# A nanobody against a TPM domain-containing protein

The target was a TPM domain-containing protein from unclassified Candidatus Omnitrophota.

Target sequence: MVKYLDKNSEAEVTAAIRRAEHKTSGEIRVHLRRKCKGDVFEAARKIFHKLRMHKTKHRNAVLIYVALDSRQFAVLGDRGIHEKVGDLFWKETRDKMKSLFSQARVKEAIVAGVMDAGEKLKYYFPTEKADKNELSDTITAD

Starting nanobody, numbered sequentially along the chain: EVQLVESGGGLVQAGGSLRLSCVASGITLSNSYNAWYRQPPGNERDWVATIGVDYINYADSVKGRFTVSRDNAKNTLYLQMNSLEPEDTATYYCWDYRRDIWGQGTLVTVSS

Predicted complex (target, then binder):
């Protein structure tokens, strides 16, 4: 699945996801693709459902979706999140990622988004224990 | 109690303009993603435009002709449609991401 990240960058993103998920009961996933045709938000929503991320107990999964060649990304939270907050909740996260992407710092942008999501979710969805069923499929690509 | 209601559809000649409205009740649009879709007669529903907090995008077929906007004070989503073509004939639906709800649609017919 490493087509869009080198091995070290993949390891860094995976580690960031594990650290962020330690802070919250929310699950964070990253999906990468080369190109997004049409609307990036709709494409991200379709991937969210294809990955069955809406099937979490607390409806608090987060998808970070990146279309690398299209230079587009989205941060999507599930219903459990946006019923408590709204899309402005992610604006700082998106701005931070956008700044890093504009500098061609792709891995850093993804890590920043993941870590920021973990911090933001910590308040609303604190972890109840260290989590054991995460991690090996934390990054997907097509 | 949670509703999206479209209006502003009708019959218009090619080259004309229409402005569609989608009034939301029971939800707030300003902190969500909202979209317009259209379903041409006998065809599938196609994406037209999306607006979010810091996001706006359009289908290639309507770029430069259609403009999506929101009036947060009126909790209303708009679609300004200019330079209409017969191929724009469809039932237009609005959609809200936070609640995953649709309106009932408003028919736009563009005649030659």

All structures and outcomes here were computed, and none was measured by experiment.

## CDR1 and CDR3 around the target's His82 and Asp87

The first variant carried Ser32→Gly in CDR1, where the serine had only grazed the target's Asp87. Predicted binding after the edit was weaker, so it was dropped. Glycine made no steady contact, and the neighbouring Asn31 lost hydrogen bonds to the target's backbone at Asp87 and Leu88. Added flexibility may have unsettled the loop in this pose.

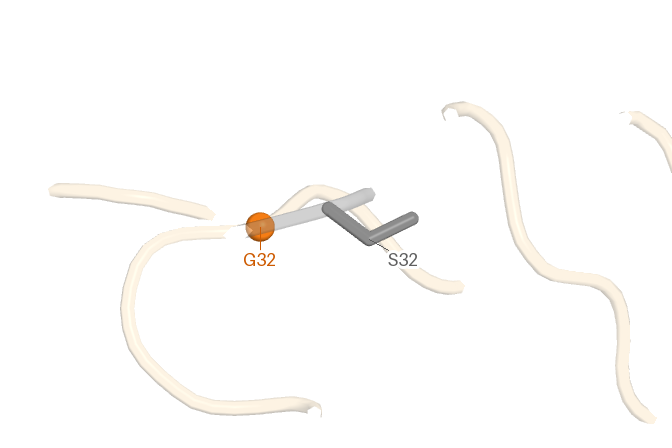
Ser32→Gly, with no target residue near enough to draw; close-ups show old side chains in gray, new ones in orange and target residues in blue. Dashes in these pictures mark polar contacts in a single prediction; only those that persist from model to model count as bonds in the text.

Arg98→Gly removed a CDR3 side chain that had hydrogen-bonded to the target's His82 and lain against His82 and Gly86. The binder bearing it outperformed the starting design in the prediction and became the working design. Glycine barely met the target, but the binder's Ser32 gained a hydrogen bond to His82, and its Tyr97 a backbone hydrogen bond to the target's Arg79. Losing the bulky arginine probably let these neighbours settle closer.

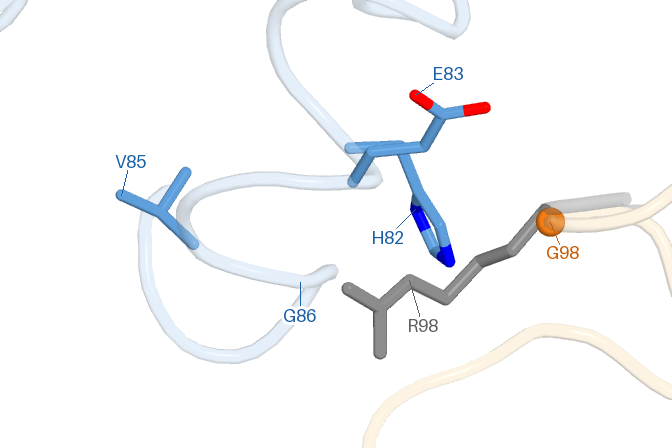
Arg98→Gly beside the target's His82, Glu83, Val85 and Gly86.

## Aromatic residues facing the target's Phe41

Tyr33→Asp replaced a CDR1 ring that rested on the target's Phe41 and Asp87. Incorporating it was predicted to reduce affinity sharply, and it was not kept. No reliable pose emerged. Aspartate would offer Phe41 little nonpolar surface and bring a negative charge near Asp87, both plausible penalties.

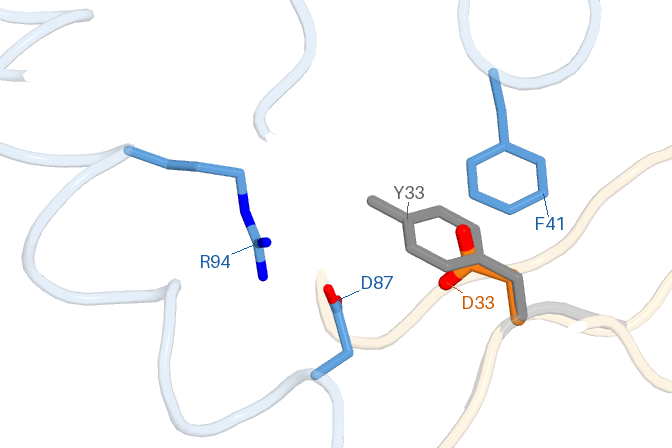
Tyr33→Asp, laid onto the earlier pose, with the target's Phe41, Asp87 and Arg94.

Tyr97→Asn altered a CDR3 residue that packed against the target's Phe41, Arg45, Leu76, Arg79 and His82 and hydrogen-bonded to the Gly77 backbone. My guess from the models was that it weakened binding greatly, and Tyr97 stayed. Asparagine only brushed Leu76. A short polar side chain apparently could not fill the space the ring had occupied.

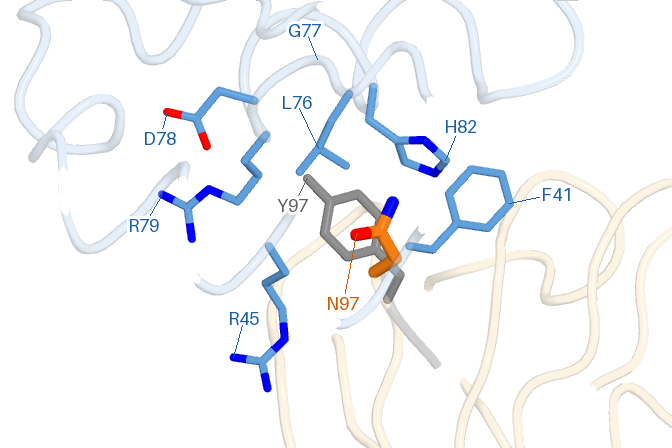
Tyr97→Asn among the target's Phe41, Arg45, Leu76, Gly77, Arg79 and His82.

## CDR1 and CDR2 near the target's Val85 to Lys98

Asn31→Tyr changed a CDR1 residue that hydrogen-bonded to the target's backbone at Val85, Asp87 and Leu88 and packed on Gly86 and Leu88. With it, the binder was predicted to hold the target far less avidly, and the edit was set aside. Tyrosine retained only a backbone-to-backbone bond with Asp87. In this pose, the site seemed to need asparagine's compact amide, which can both donate and accept hydrogen bonds.

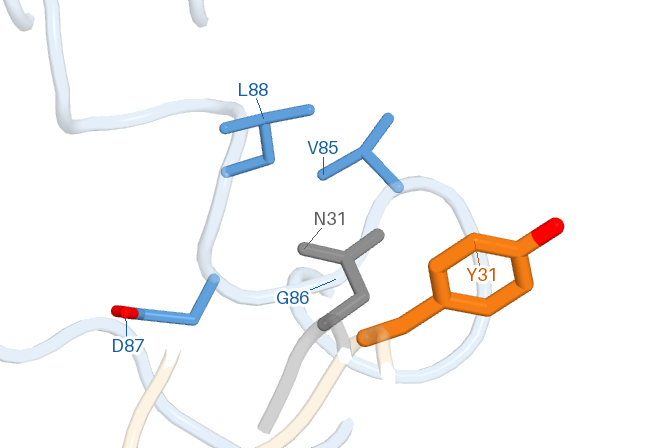
Asn31→Tyr against the target's Val85, Gly86, Asp87 and Leu88.

The next variant combined Ser32→Arg, Tyr33→Ala and Asp54→Ile. Ser32 had bonded to the target's His82, and Tyr33 had covered Phe41 and Asp87. Asp54, in CDR2, had formed salt bridges with the target's Arg94 and Lys98, though near its acidic Asp87 and Asp95. Engineered in together, the edits made a far looser predicted partner and were discarded. The model found no dependable pose. Lost packing, lost salt bridges or crowding by arginine could each have contributed.

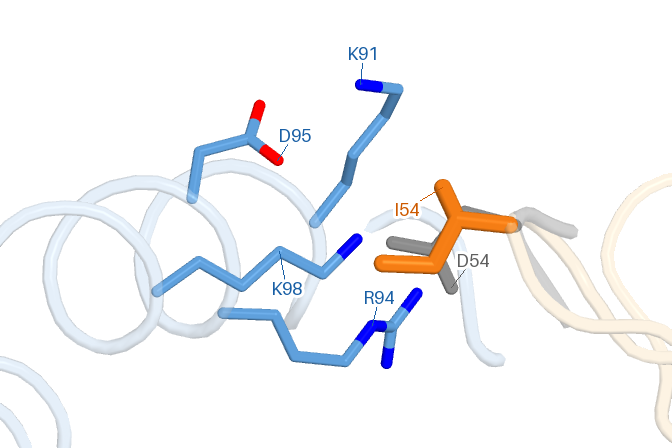
Asp54→Ile, laid onto the earlier pose, with the target's Lys91, Arg94, Asp95 and Lys98.

Asn31→Tyr was then paired with Tyr55→Phe. Asn31 had gripped the target's backbone from Val85 to Leu88, while Tyr55 in CDR2 had packed and hydrogen-bonded at the target's Asp39 and Val40. Computed binding after these edits was much weaker, and neither was kept. There was no trustworthy pose. Since Asn31→Tyr alone had already been costly, the value of the Tyr55 hydroxyl remained unknown.

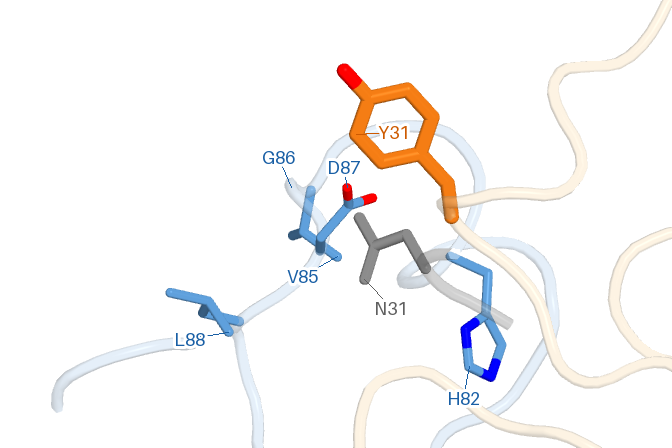
Asn31→Tyr near the target's His82, Val85, Gly86, Asp87 and Leu88.

## CDR3 and the other loops around the target's Gly77 to Leu88

Tyr97→Phe removed just the hydroxyl from the ring that lay among the target's Phe41, Arg45, Leu76, Arg79 and His82 and bonded to the Gly77 backbone. The binder bearing it underperformed the working design in the prediction and was dropped. Phenylalanine held only Phe41 and Leu76, with no hydrogen bonds. The loss was smaller than with asparagine, suggesting that the ring supplied packing while the hydroxyl anchored it.

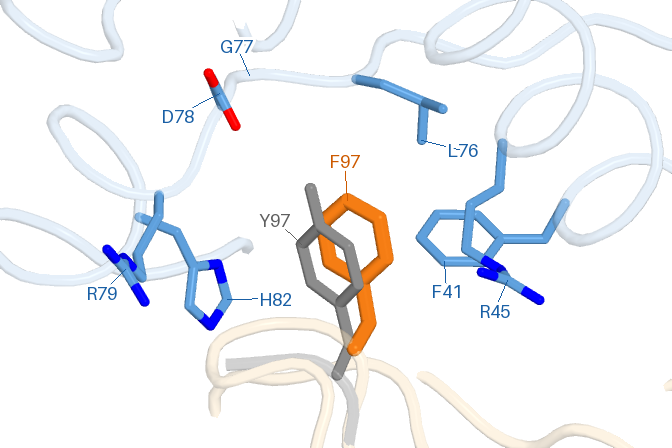
Tyr97→Phe with the target's Phe41, Arg45, Leu76, Gly77, Arg79 and His82.

Asn31→Phe, Ser32→Gly and Asp100→Arg came together. The old residues had contacted, respectively, the target's Val85 to Leu88 stretch, His82 and Arg79. Incorporating the set was expected to reduce affinity severely, so it went no further. No convincing pose was found. Phenylalanine lacked the amide of Asn31, and arginine might have repelled the target's Arg79, but the effects could not be separated.

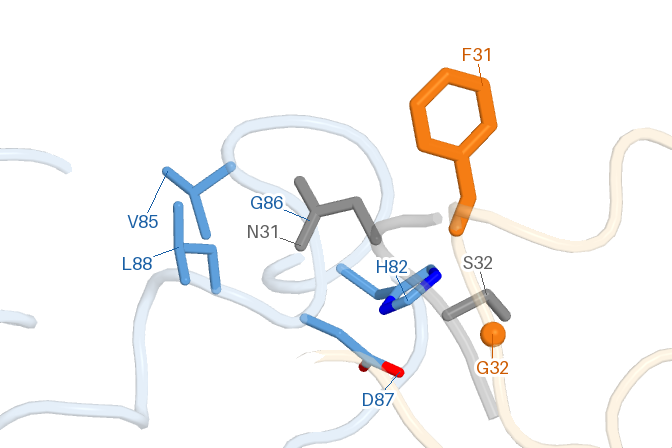
Asn31→Phe and Ser32→Gly near the target's His82 and Val85 to Leu88.

Another variant joined Val53→Thr and Asn57→Leu in CDR2 with Gly98→Leu. Val53 had packed on the target's Asp87 and Leu88, Asn57 had bonded to its Gly38 backbone, and Gly98 had skimmed Arg79, His82 and Glu83. My reading of the prediction was that the combination weakened binding, and it was left behind. Thr53 hydrogen-bonded to Asp87 and Leu98 packed on His82, but Leu57 had no steady contact and the binder's Asn31 lost bonds to Val85 and Asp87. The losses presumably outweighed the gains.

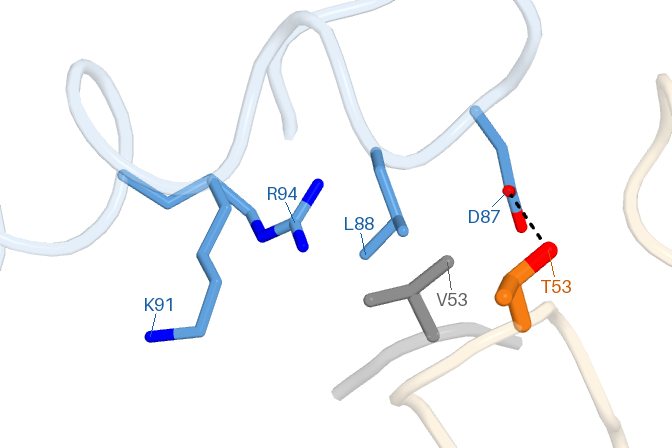
Val53→Thr with the target's Asp87, Leu88, Lys91 and Arg94.

Asn34→Gln changed a CDR1 residue with no steady target contact, and the accompanying Asp100→Gln changed a CDR3 residue resting on the target's Arg79. With both, the modelled binder held the target about as before, and the working design stood. Gln34 also stayed clear, while Gln100 reached the target's Gly77 backbone and Asp78. The pose shifted, gaining contacts from framework Tyr37 to the target's Glu42 and Arg45 while loosening Asn31, apparently an even trade.

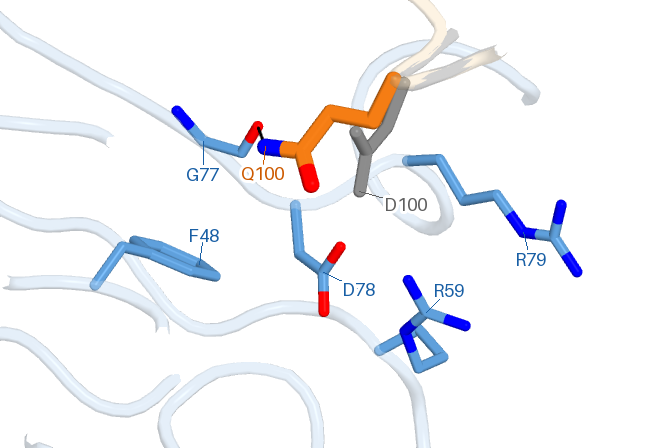
Asp100→Gln, with the old binder laid onto the new pose, near the target's Phe48, Arg59, Gly77, Asp78 and Arg79.

## CDR1 and CDR3 across the target's Phe41, His82 and Asp87

Tyr33→Leu exchanged the ring on the target's Phe41 and Asp87 for a branched hydrocarbon. Once engineered in, it left the binder an essentially unchanged partner in the prediction, and it was not adopted. Leucine still packed on Phe41, though not on Asp87. Set against the aspartate result, this suggested that nonpolar bulk mattered more here than a ring or hydroxyl.

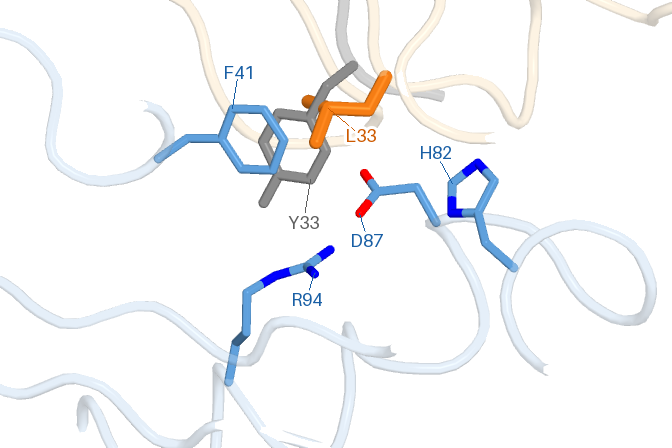
Tyr33→Leu with the target's Phe41, His82, Asp87 and Arg94.

Ser32→Gly, Tyr33→Phe and Asp100→Gln were tried together. Ser32 had bonded to the target's His82, Tyr33 had lain on Phe41 and Asp87, and Asp100 had touched Arg79. Predicted binding after the edits was stronger, and this became the working design. The pose shifted: Phe33 packed on the target's Phe41 and Arg94, and framework Tyr37 engaged Glu42 and Arg45. Gly32 and Gln100 made only glancing contacts, and Asn31 gave up its backbone bonds. The new seating may explain why Gly32 was now tolerated, although no single edit could take the credit.

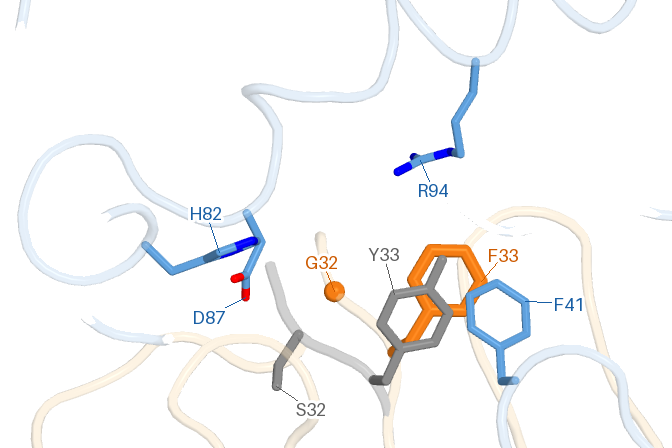
Tyr33→Phe and Ser32→Gly with the target's Phe41, His82, Asp87 and Arg94.

Asn31→Tyr was next combined with Arg99→Met in CDR3. By now Asn31 only packed on the target's Leu88, while Arg99 lay against His82 and Glu83 and bonded to the His82 backbone. The binder bearing both outperformed the working design computationally and replaced it. Tyr31 packed on Asp87 and Leu88 and made a backbone hydrogen bond to Asp87. Met99 packed on the target's Arg79, His82 and Glu83, with a backbone bond to Arg79. With asparagine's hydrogen bonds already gone, a ring probably had little to disrupt, and neutral methionine may have sat more easily beside Arg79. Their separate shares were unknown.

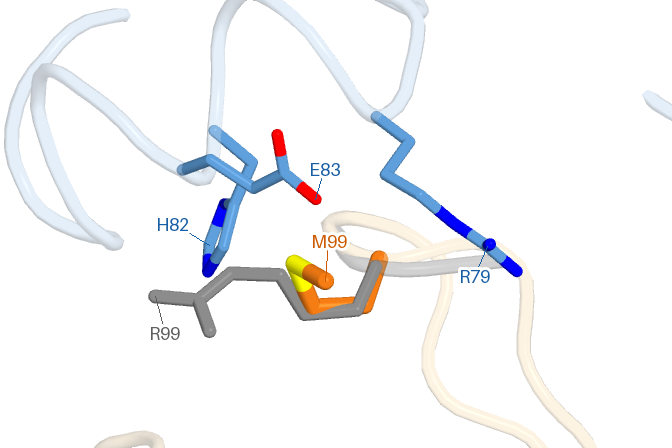
Arg99→Met with the target's Arg79, His82 and Glu83.

Leu29→Gly in CDR1 came with Tyr31→Phe and Tyr97→Phe. Leu29 had grazed the target's Asp87, and Tyr31 had held Asp87 and Leu88. Tyr97 now packed on Phe41, Arg45 and Leu76 and bonded to the Phe41 and Glu42 backbone. Incorporating these edits was predicted to reduce affinity, and they were dropped. Gly29 and Phe31 barely reached Asp87, while Phe97 lost Leu76 and its hydrogen bonds. This agreed with the earlier Tyr97→Phe result, though the other edits may have contributed.

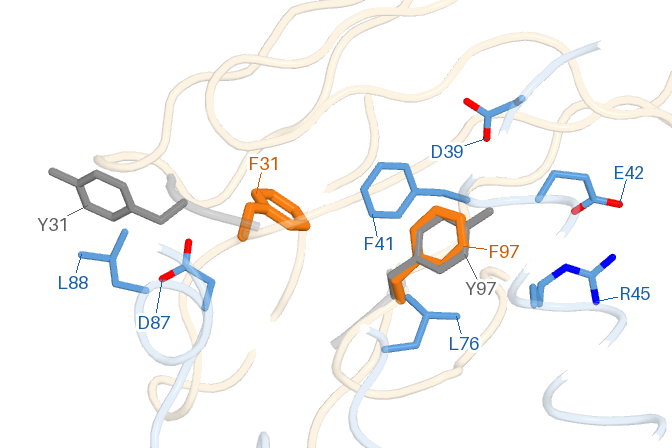
Tyr97→Phe and Tyr31→Phe with the target's Asp39, Phe41, Glu42, Arg45, Leu76, Asp87 and Leu88.

## What the target wants

The best design carried Asn31→Tyr, Ser32→Gly, Tyr33→Phe, Arg98→Gly, Arg99→Met and Asp100→Gln. It was predicted to bind far better than the start, with a confidently modelled interface.

Final sequence: EVQLVESGGGLVQAGGSLRLSCVASGITLSYGFNAWYRQPPGNERDWVATIGVDYINYADSVKGRFTVSRDNAKNTLYLQMNSLEPEDTATYYCWDYGMQIWGQGTLVTVSS

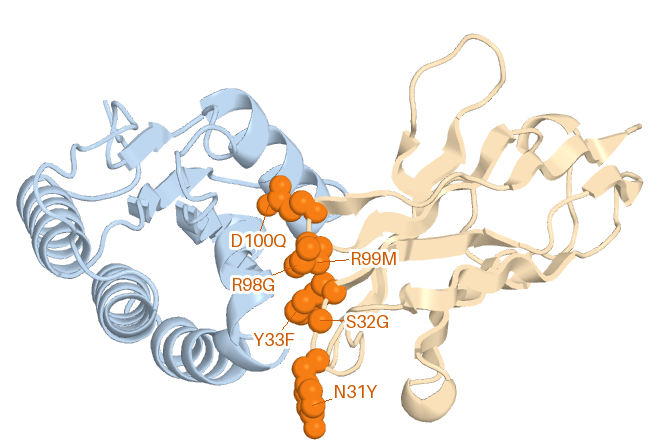
The final complex, with the target in pale blue, the binder in pale orange and the changed side chains as orange spheres.

The predictions favored covering the target's Phe41 with tyrosine at binder position 97, offering both ring and hydroxyl, and a large nonpolar residue at 33. The binder's Tyr37, Trp47, Thr50, Tyr55, Asn57 and Trp95 supplied packing and hydrogen bonds from the target's Gly38 to Arg45, although none was tested alone. Near the target's His82, the models favored glycine at 98 and, as part of a pair of edits, methionine at 99.

At the target's Asp87 and Leu88, the preference depended on pose: asparagine at binder position 31 while it bonded to the backbone, and tyrosine, alongside Met99, after the shift. Gly32 likewise succeeded only in combination. The predictions argued against acidic or tiny residues at 33, against shrinking Tyr97 or removing its hydroxyl, and against placing a ring where an amide still held the target's backbone.